Editing a Minibinder Against a BrnT Family Toxin

A tyrosine sits in a loop near the middle of the target chain, followed by a histidine and a second tyrosine. Around this aromatic stretch, the site takes in several strands and helical surfaces rich in lysine and arginine. The target is a BrnT family toxin from the Telluria group, possibly one domain of it, and the binder is a 91-residue miniprotein.

Target sequence: MVITFDPKKDKLNQRKHGISLSAASAFDWDNAVIWTDQRYHYSELRECALGSIADRLYFLVFVDEHFAMRVISLREASRSEVKRYAFEKT

Starting binder sequence: MEVTFQDLKDLIRLVGAEGILKFFESEEGDEFLKKLIKNYAKENGKELSDEDVEEYFKEFNDFIQVAESFKPSANELIEYFEKMLKAVVKQ

Co-folded model of the target and the binder:
Amino acid sequence: MVITFDPKKDKLNQRKHGISLSAASAFDWDNAVIWTDQRYHYSELRECALGSIADRLYFLVFVDEHFAMRVISLREASRSEVKRYAFEKT
Amino acid sequence: MEVTFQDLKDLIRLVGAEGILKFFESEEGDEFLKKLIKNYAKENGKELSDEDVEEYFKEFNDFIQVAESFKPSANELIEYFEKMLKAVVKQ
């Protein structure tokens, strides 16, 4: 899977969350919970995903650009998001 | 000192939408948002631990990182922050 991102957003993501957006290349899509981000009115669709990288659960915001995924934000899942993931998988 | 939702609104109107989003990319902006979350909850009868504040803060940071790309107006930003703050006390 091809990952793209804005270097400025990557630098911010590293400062705010301690992880590079490039880590999305290791995201476990096979076991992910995915939904359209409906929190706000966007000019283009934003997708959200909960899934693991190694043995930790992450929250990912991205745009599907056909042959590439443009990653906007990546961070460890919140406690409520961990509960959501667990619920969806049972 | 306490940070209120009115303080946020006044700041957004002073520095504009682009200015406030840039402010929230900084460590000072992080502190402002955490104080705002904690104080807003307290004003609405909900005492948040520091850990709870950090959890809600993660969601505010996601919005800040996304918001630049759709260029909201100052009024739209105020509405979005109000919605997020109300979600903190919804329970």

Every structure and binding outcome here is computed, and none is measured.

The starting binder meets the target largely through its fourth helix and the loop after it. Binder Phe63 and Tyr80 rest on target Tyr40, binder Val66 and Phe70 rest on target Tyr42, and acidic side chains pair with the target's lysines and arginines. Each variant is built from, and compared with, the best design so far, called the template.

1. For glutamate 68 to lysine, the model expects binding to fall. Binder Glu68, in the loop after helix 4, forms salt bridges with target Lys8 and Lys9. The variant has no reliable pose, but a positive charge facing those lysines would plausibly be repelled. The starting design remains the template.

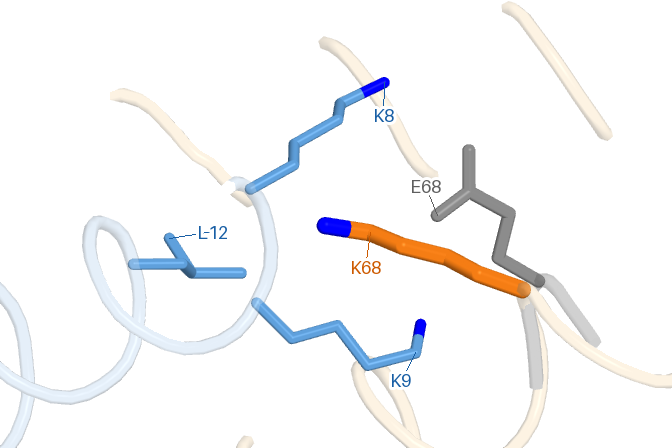
Glutamate 68 to lysine, with the variant laid onto the earlier design's pose near target Lys8, Lys9 and Leu12; in the close-ups the old side chain is gray, the new one orange and the target's residues blue. These views use one predicted model apiece and draw its polar contacts as dashes; a bond that most other predictions lack is treated as absent in the text.

2. Glutamate 51 to glutamine comes out as a neutral change in predicted binding. Binder Glu51, on helix 4, only grazes target Arg79, so there may be little to lose by removing its charge. The glutamine's contacts cannot be placed with confidence, and the edit is not kept.

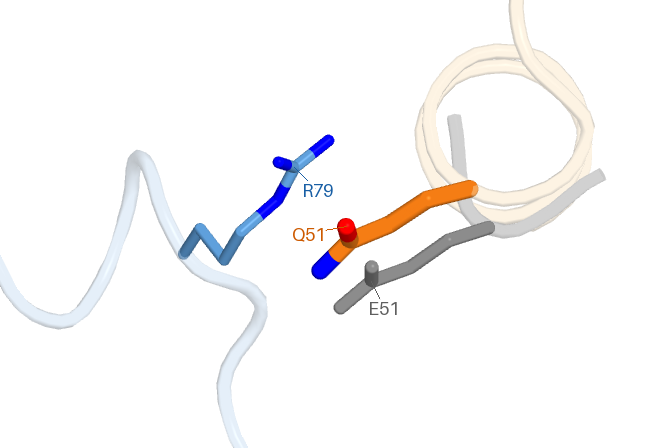
Glutamate 51 to glutamine, beside target Arg79.

3. When serine 26 to aspartate and asparagine 61 to glutamine are introduced into the template, predicted binding declines. Binder Ser26, in a loop, just brushes target Arg15, while Asn61 on helix 4 lies against target Lys16 and hydrogen-bonds to it. A longer amide might spoil that fit, but the pose is uncertain and the edits come together, so neither can be blamed individually. Both are dropped.

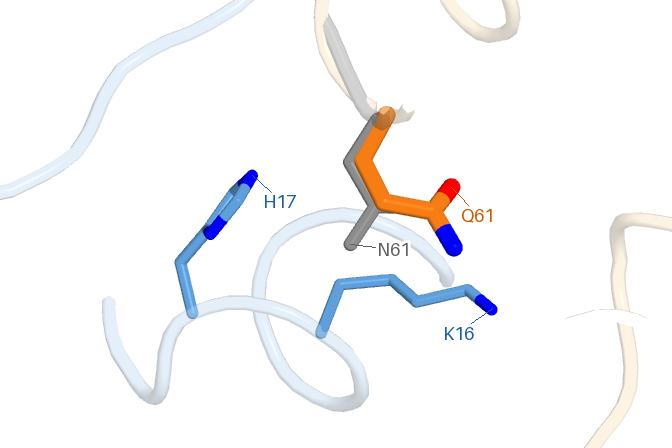
Asparagine 61 to glutamine, with target Lys16 and His17.

4. In the calculations, aspartate 62 to glutamate is predicted to leave binding about unchanged. Binder Asp62, on helix 4, forms a salt bridge with target Arg75. The longer glutamate keeps it, reaches target Arg39 as well, and packs against target Phe59, Val61 and Arg75. Elsewhere, binder Tyr80 gains a hydrogen bond to the backbone of target His41. The richer contacts bring no clear benefit, and the template stands.

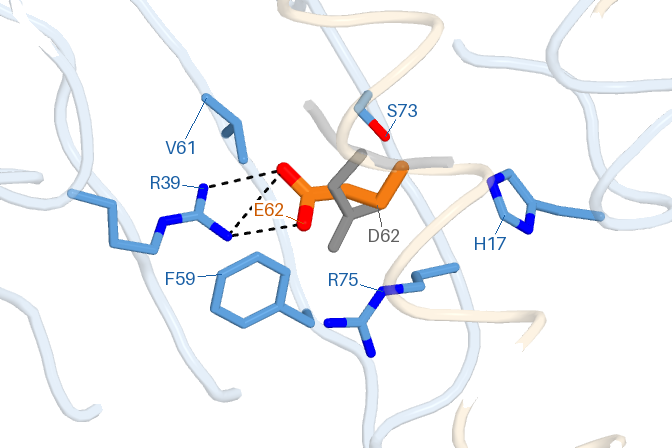
Aspartate 62 to glutamate, among target residues including Arg39, Phe59, Val61 and Arg75.

5. With phenylalanine 24 to methionine in place, predicted binding stays level. Binder Phe24, on helix 2, makes a backbone hydrogen bond with target Lys16. Such a bond needs no aromatic ring, which may explain the tolerance, although the variant's pose is too uncertain to confirm that it survives. Phe24 stays.

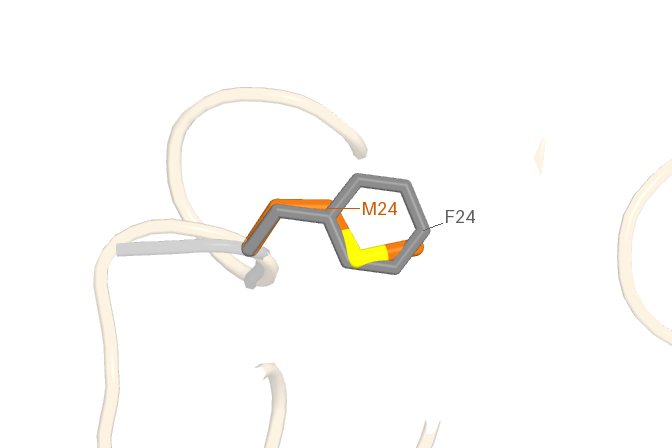
Phenylalanine 24 to methionine, with no target residue close enough to be drawn.

6. For aspartate 62 to isoleucine, the model expects binding to hold. The binder gives up this salt bridge to target Arg75 and instead lays a hydrocarbon side chain on target Phe59 and Val61. Binder Gln65 also gains a hydrogen bond to target Ser73 and loses its packing on Leu12. Position 62 borders both charged and nonpolar surface, and seems about equally served by either. The template keeps aspartate.

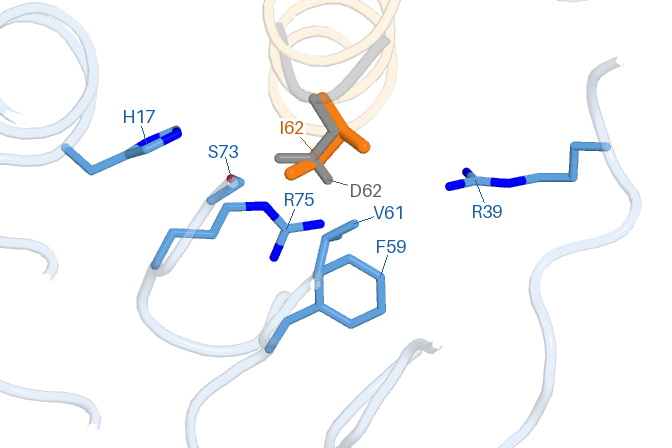
Aspartate 62 to isoleucine, with target Phe59, Val61, Arg39 and Arg75 among the residues drawn.

7. The prediction for glutamate 68 to proline is a neutral change. Proline cannot form the salt bridges to target Lys8 and Lys9, and no dependable pose shows what replaces them. Read alongside variant 1, this suggests that the acid is dispensable and that the lysine's positive charge was the difficulty. The edit is set aside.

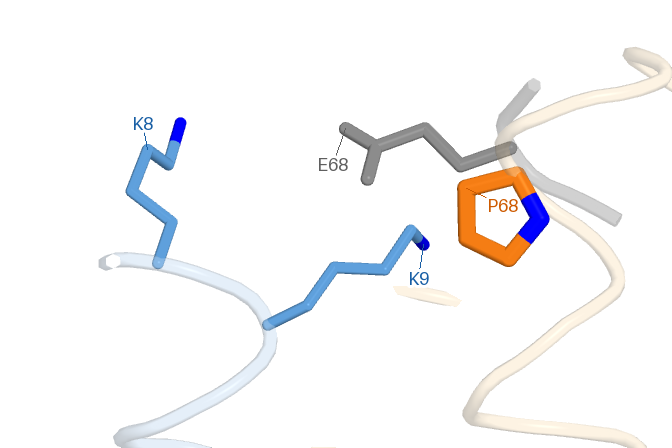
Glutamate 68 to proline, near target Lys8 and Lys9.

8. When methionine 84 to valine enters the template, modelled binding holds steady. Neither side chain at this position on binder helix 5 keeps a consistent contact with the target, which fits the lack of effect. Binder Val66 picks up packing on target Arg46 to no evident advantage, and Met84 is retained.

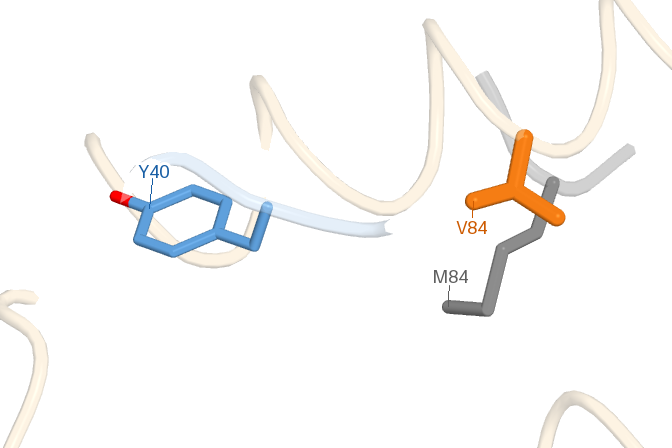
Methionine 84 to valine, shown with target Tyr40.

9. Glutamate 27 to serine is predicted to leave binding much as it was. Binder Glu27, on helix 3, makes only glancing contact with target Arg15, and the serine variant cannot be docked with confidence. An acid on the fringe of the interface apparently contributes little. The template is unchanged.

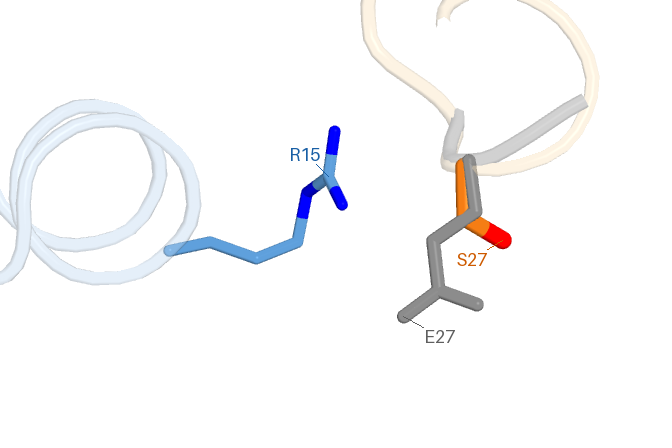
Glutamate 27 to serine, beside target Arg15.

10. With glutamate 55 to aspartate and phenylalanine 70 to lysine in place, predicted binding rises. On binder helix 4, Glu55 packs against target Ser78 and Arg79 and hydrogen-bonds to the arginine's backbone. The shorter aspartate keeps the packing and trades that bond for a salt bridge with Arg79. In the binder loop, Lys70 exchanges the phenylalanine's contact on target Tyr42 for a hydrogen bond to the His41 backbone. Binder Asp62 also settles against target Arg39, while binder Gln65 loses its hydrogen bond to target Asn13. Either edit could be responsible, and both pass into the new template.

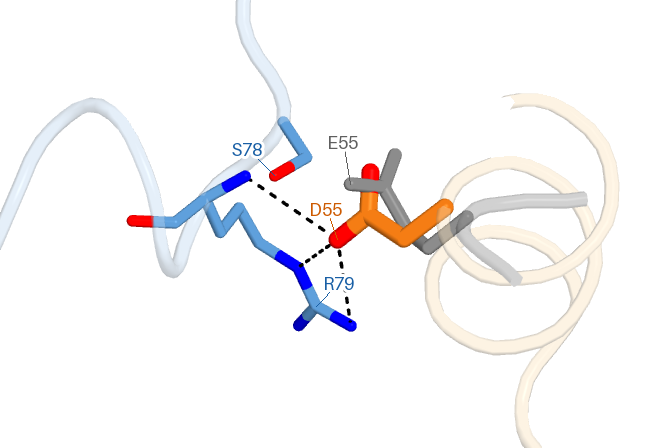
Glutamate 55 to aspartate, with target Ser78 and Arg79.

11. For glutamate 25 to leucine, the model expects binding to fall sharply. Binder Glu25, on helix 2, rests on target Leu12 and makes a backbone hydrogen bond with Arg15. Leucine might seem a natural partner for Leu12, yet the variant has no trustworthy pose. One inference is that a negative charge matters near the target's Arg15 and Lys16, even without a direct salt bridge. The edit is discarded.

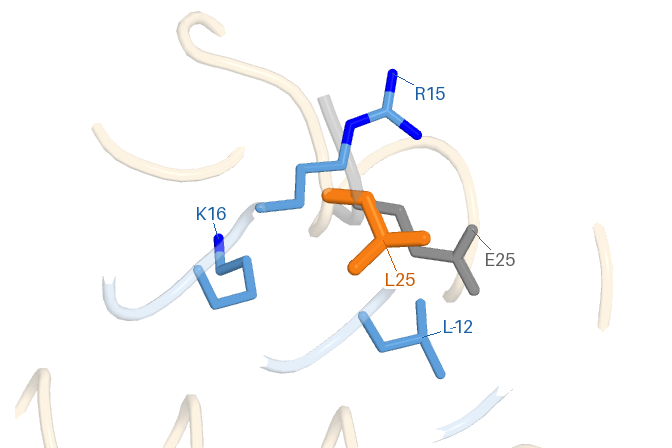
Glutamate 25 to leucine, near target Leu12, Arg15 and Lys16.

12. Glutamine 65 to methionine is a predicted improvement. In the current template, Gln65 on binder helix 4 packs on target Leu12 and hydrogen-bonds to His17. Methionine gives up that bond, packs against target Leu12, Asn13 and Ser73, and makes a backbone hydrogen bond with Lys9. Binder Asp62 gains contact with target Phe59, and binder Phe63 a backbone hydrogen bond with target Tyr40. A flexible nonpolar chain probably fills this space better than an amide, and Met65 joins the template.

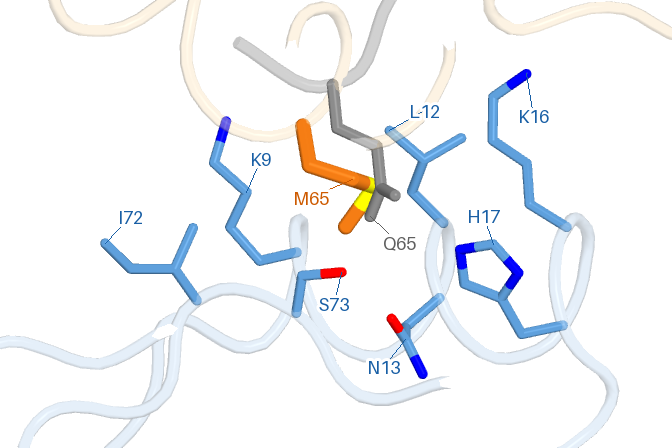
Glutamine 65 to methionine, among target residues including Lys9, Leu12, Asn13, His17 and Ser73.

13. When glutamate 25 to lysine and methionine 65 to leucine are introduced together, predicted binding declines steeply. No reliable pose remains. Binder Lys25 would bring positive charge toward target Arg15, and branched Leu65 may fit less well than methionine against target Leu12, Asn13 and Ser73. Variant 11 makes position 25 a suspect, but the two effects cannot be separated. Neither edit is kept.

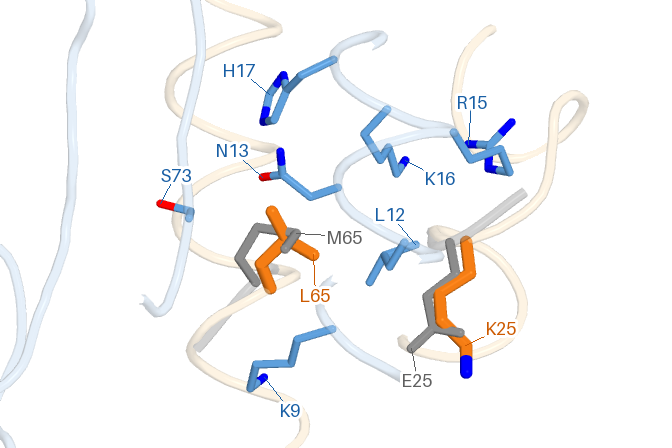
Methionine 65 to leucine and glutamate 25 to lysine, with target residues including Leu12, Asn13, Arg15 and Ser73.

14. Aspartate 55 to glutamate, a return to the starting residue, is predicted to weaken binding. The glutamate still packs on target Ser78 and Arg79, keeps the salt bridge, and adds a hydrogen bond to the Arg79 backbone. Its neighbors lose out, however: binder Glu51, Lys58 and Asp62 no longer pack on target Arg79, Ser78 and Phe59, respectively. The shorter acid may let the whole helix sit closer. This supports a role for Asp55 in variant 10, and it stays in the template.

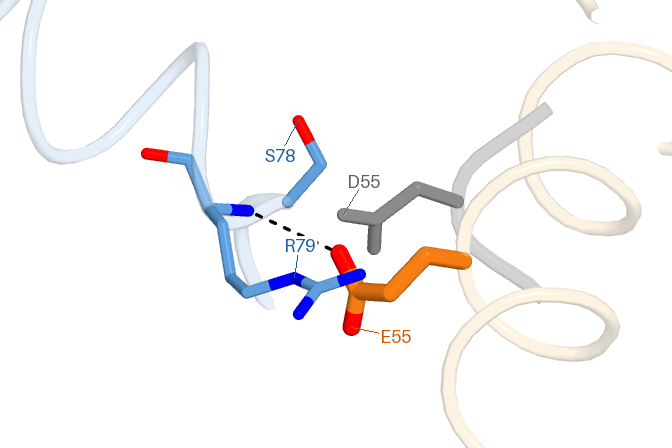
Aspartate 55 to glutamate, with target Ser78 and Arg79.

15. With glutamate 25 to serine in place, predicted binding falls. The binder keeps its backbone hydrogen bond with target Arg15, but the small side chain no longer reaches target Leu12. Since leucine also fares poorly here, lost bulk is unlikely to be the whole reason, and glutamate probably offers a useful combination of reach and charge. Glu25 is retained.

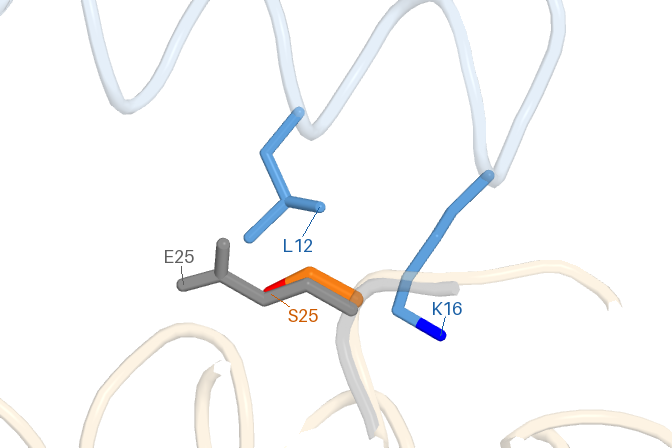
Glutamate 25 to serine, near target Leu12 and Lys16.

16. For phenylalanine 63 to leucine, the model expects binding to rise substantially. Leucine, on binder helix 4, still packs on target Tyr40, though the backbone hydrogen bond to it disappears, as does the packing of binder Asp62 on target Phe59. Binder Tyr80 gains a hydrogen bond to the target's His41 backbone. Binder Glu68 gains a salt bridge with target Arg46, while also approaching the like-charged Glu44. The smaller side chain may let the binder settle better against the tyrosine loop, but the contacts do not fully explain so large a gain. This variant becomes the template.

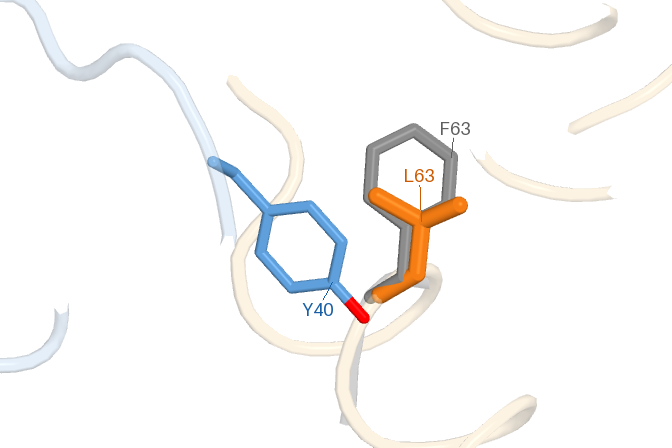
Phenylalanine 63 to leucine, against target Tyr40.

The best design overall carries Asp55, Leu63, Met65 and Lys70. Its predicted binding is far better than that of the starting design, and its interface is modelled with confidence.

Final binder sequence: MEVTFQDLKDLIRLVGAEGILKFFESEEGDEFLKKLIKNYAKENGKELSDEDVEDYFKEFNDLIMVAESKKPSANELIEYFEKMLKAVVKQ

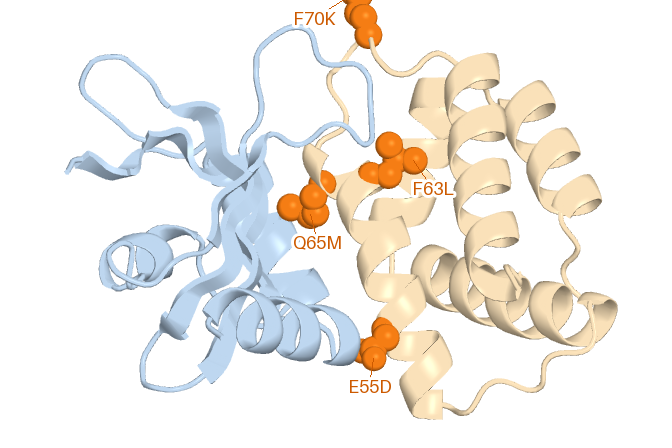
The whole final complex, with the target pale blue, the binder pale orange and the side chains that differ from the start as orange spheres.

Against this target, the predictions favor a helix that combines nonpolar packing with well-placed acids. On binder helix 4, leucine is preferred to phenylalanine at 63, against target Tyr40, and methionine to glutamine at 65, against target Leu12, Asn13 and Ser73. Binder Val66 and Tyr80 add packing on the tyrosine loop, though neither is varied here. At 55, the short aspartate is preferred, joining binder Glu51 and Asp52 around target Arg79. Lys70 is carried along without being tested alone.

At the target's basic helix, the predictions favor keeping binder Glu25, alongside the Asp30 and Asn61 contacts with target Lys16. Binder position 62 accepts either an acid or isoleucine, and the single edits at 24, 27, 51 and 84 make little difference. The predictions argue against leucine or serine at 25, the longer acid at 55, and lysine at 68, as well as the paired edits at 26 and 61 and at 25 and 65. More generally, they favor side chains that fit their surroundings over those that merely add contacts.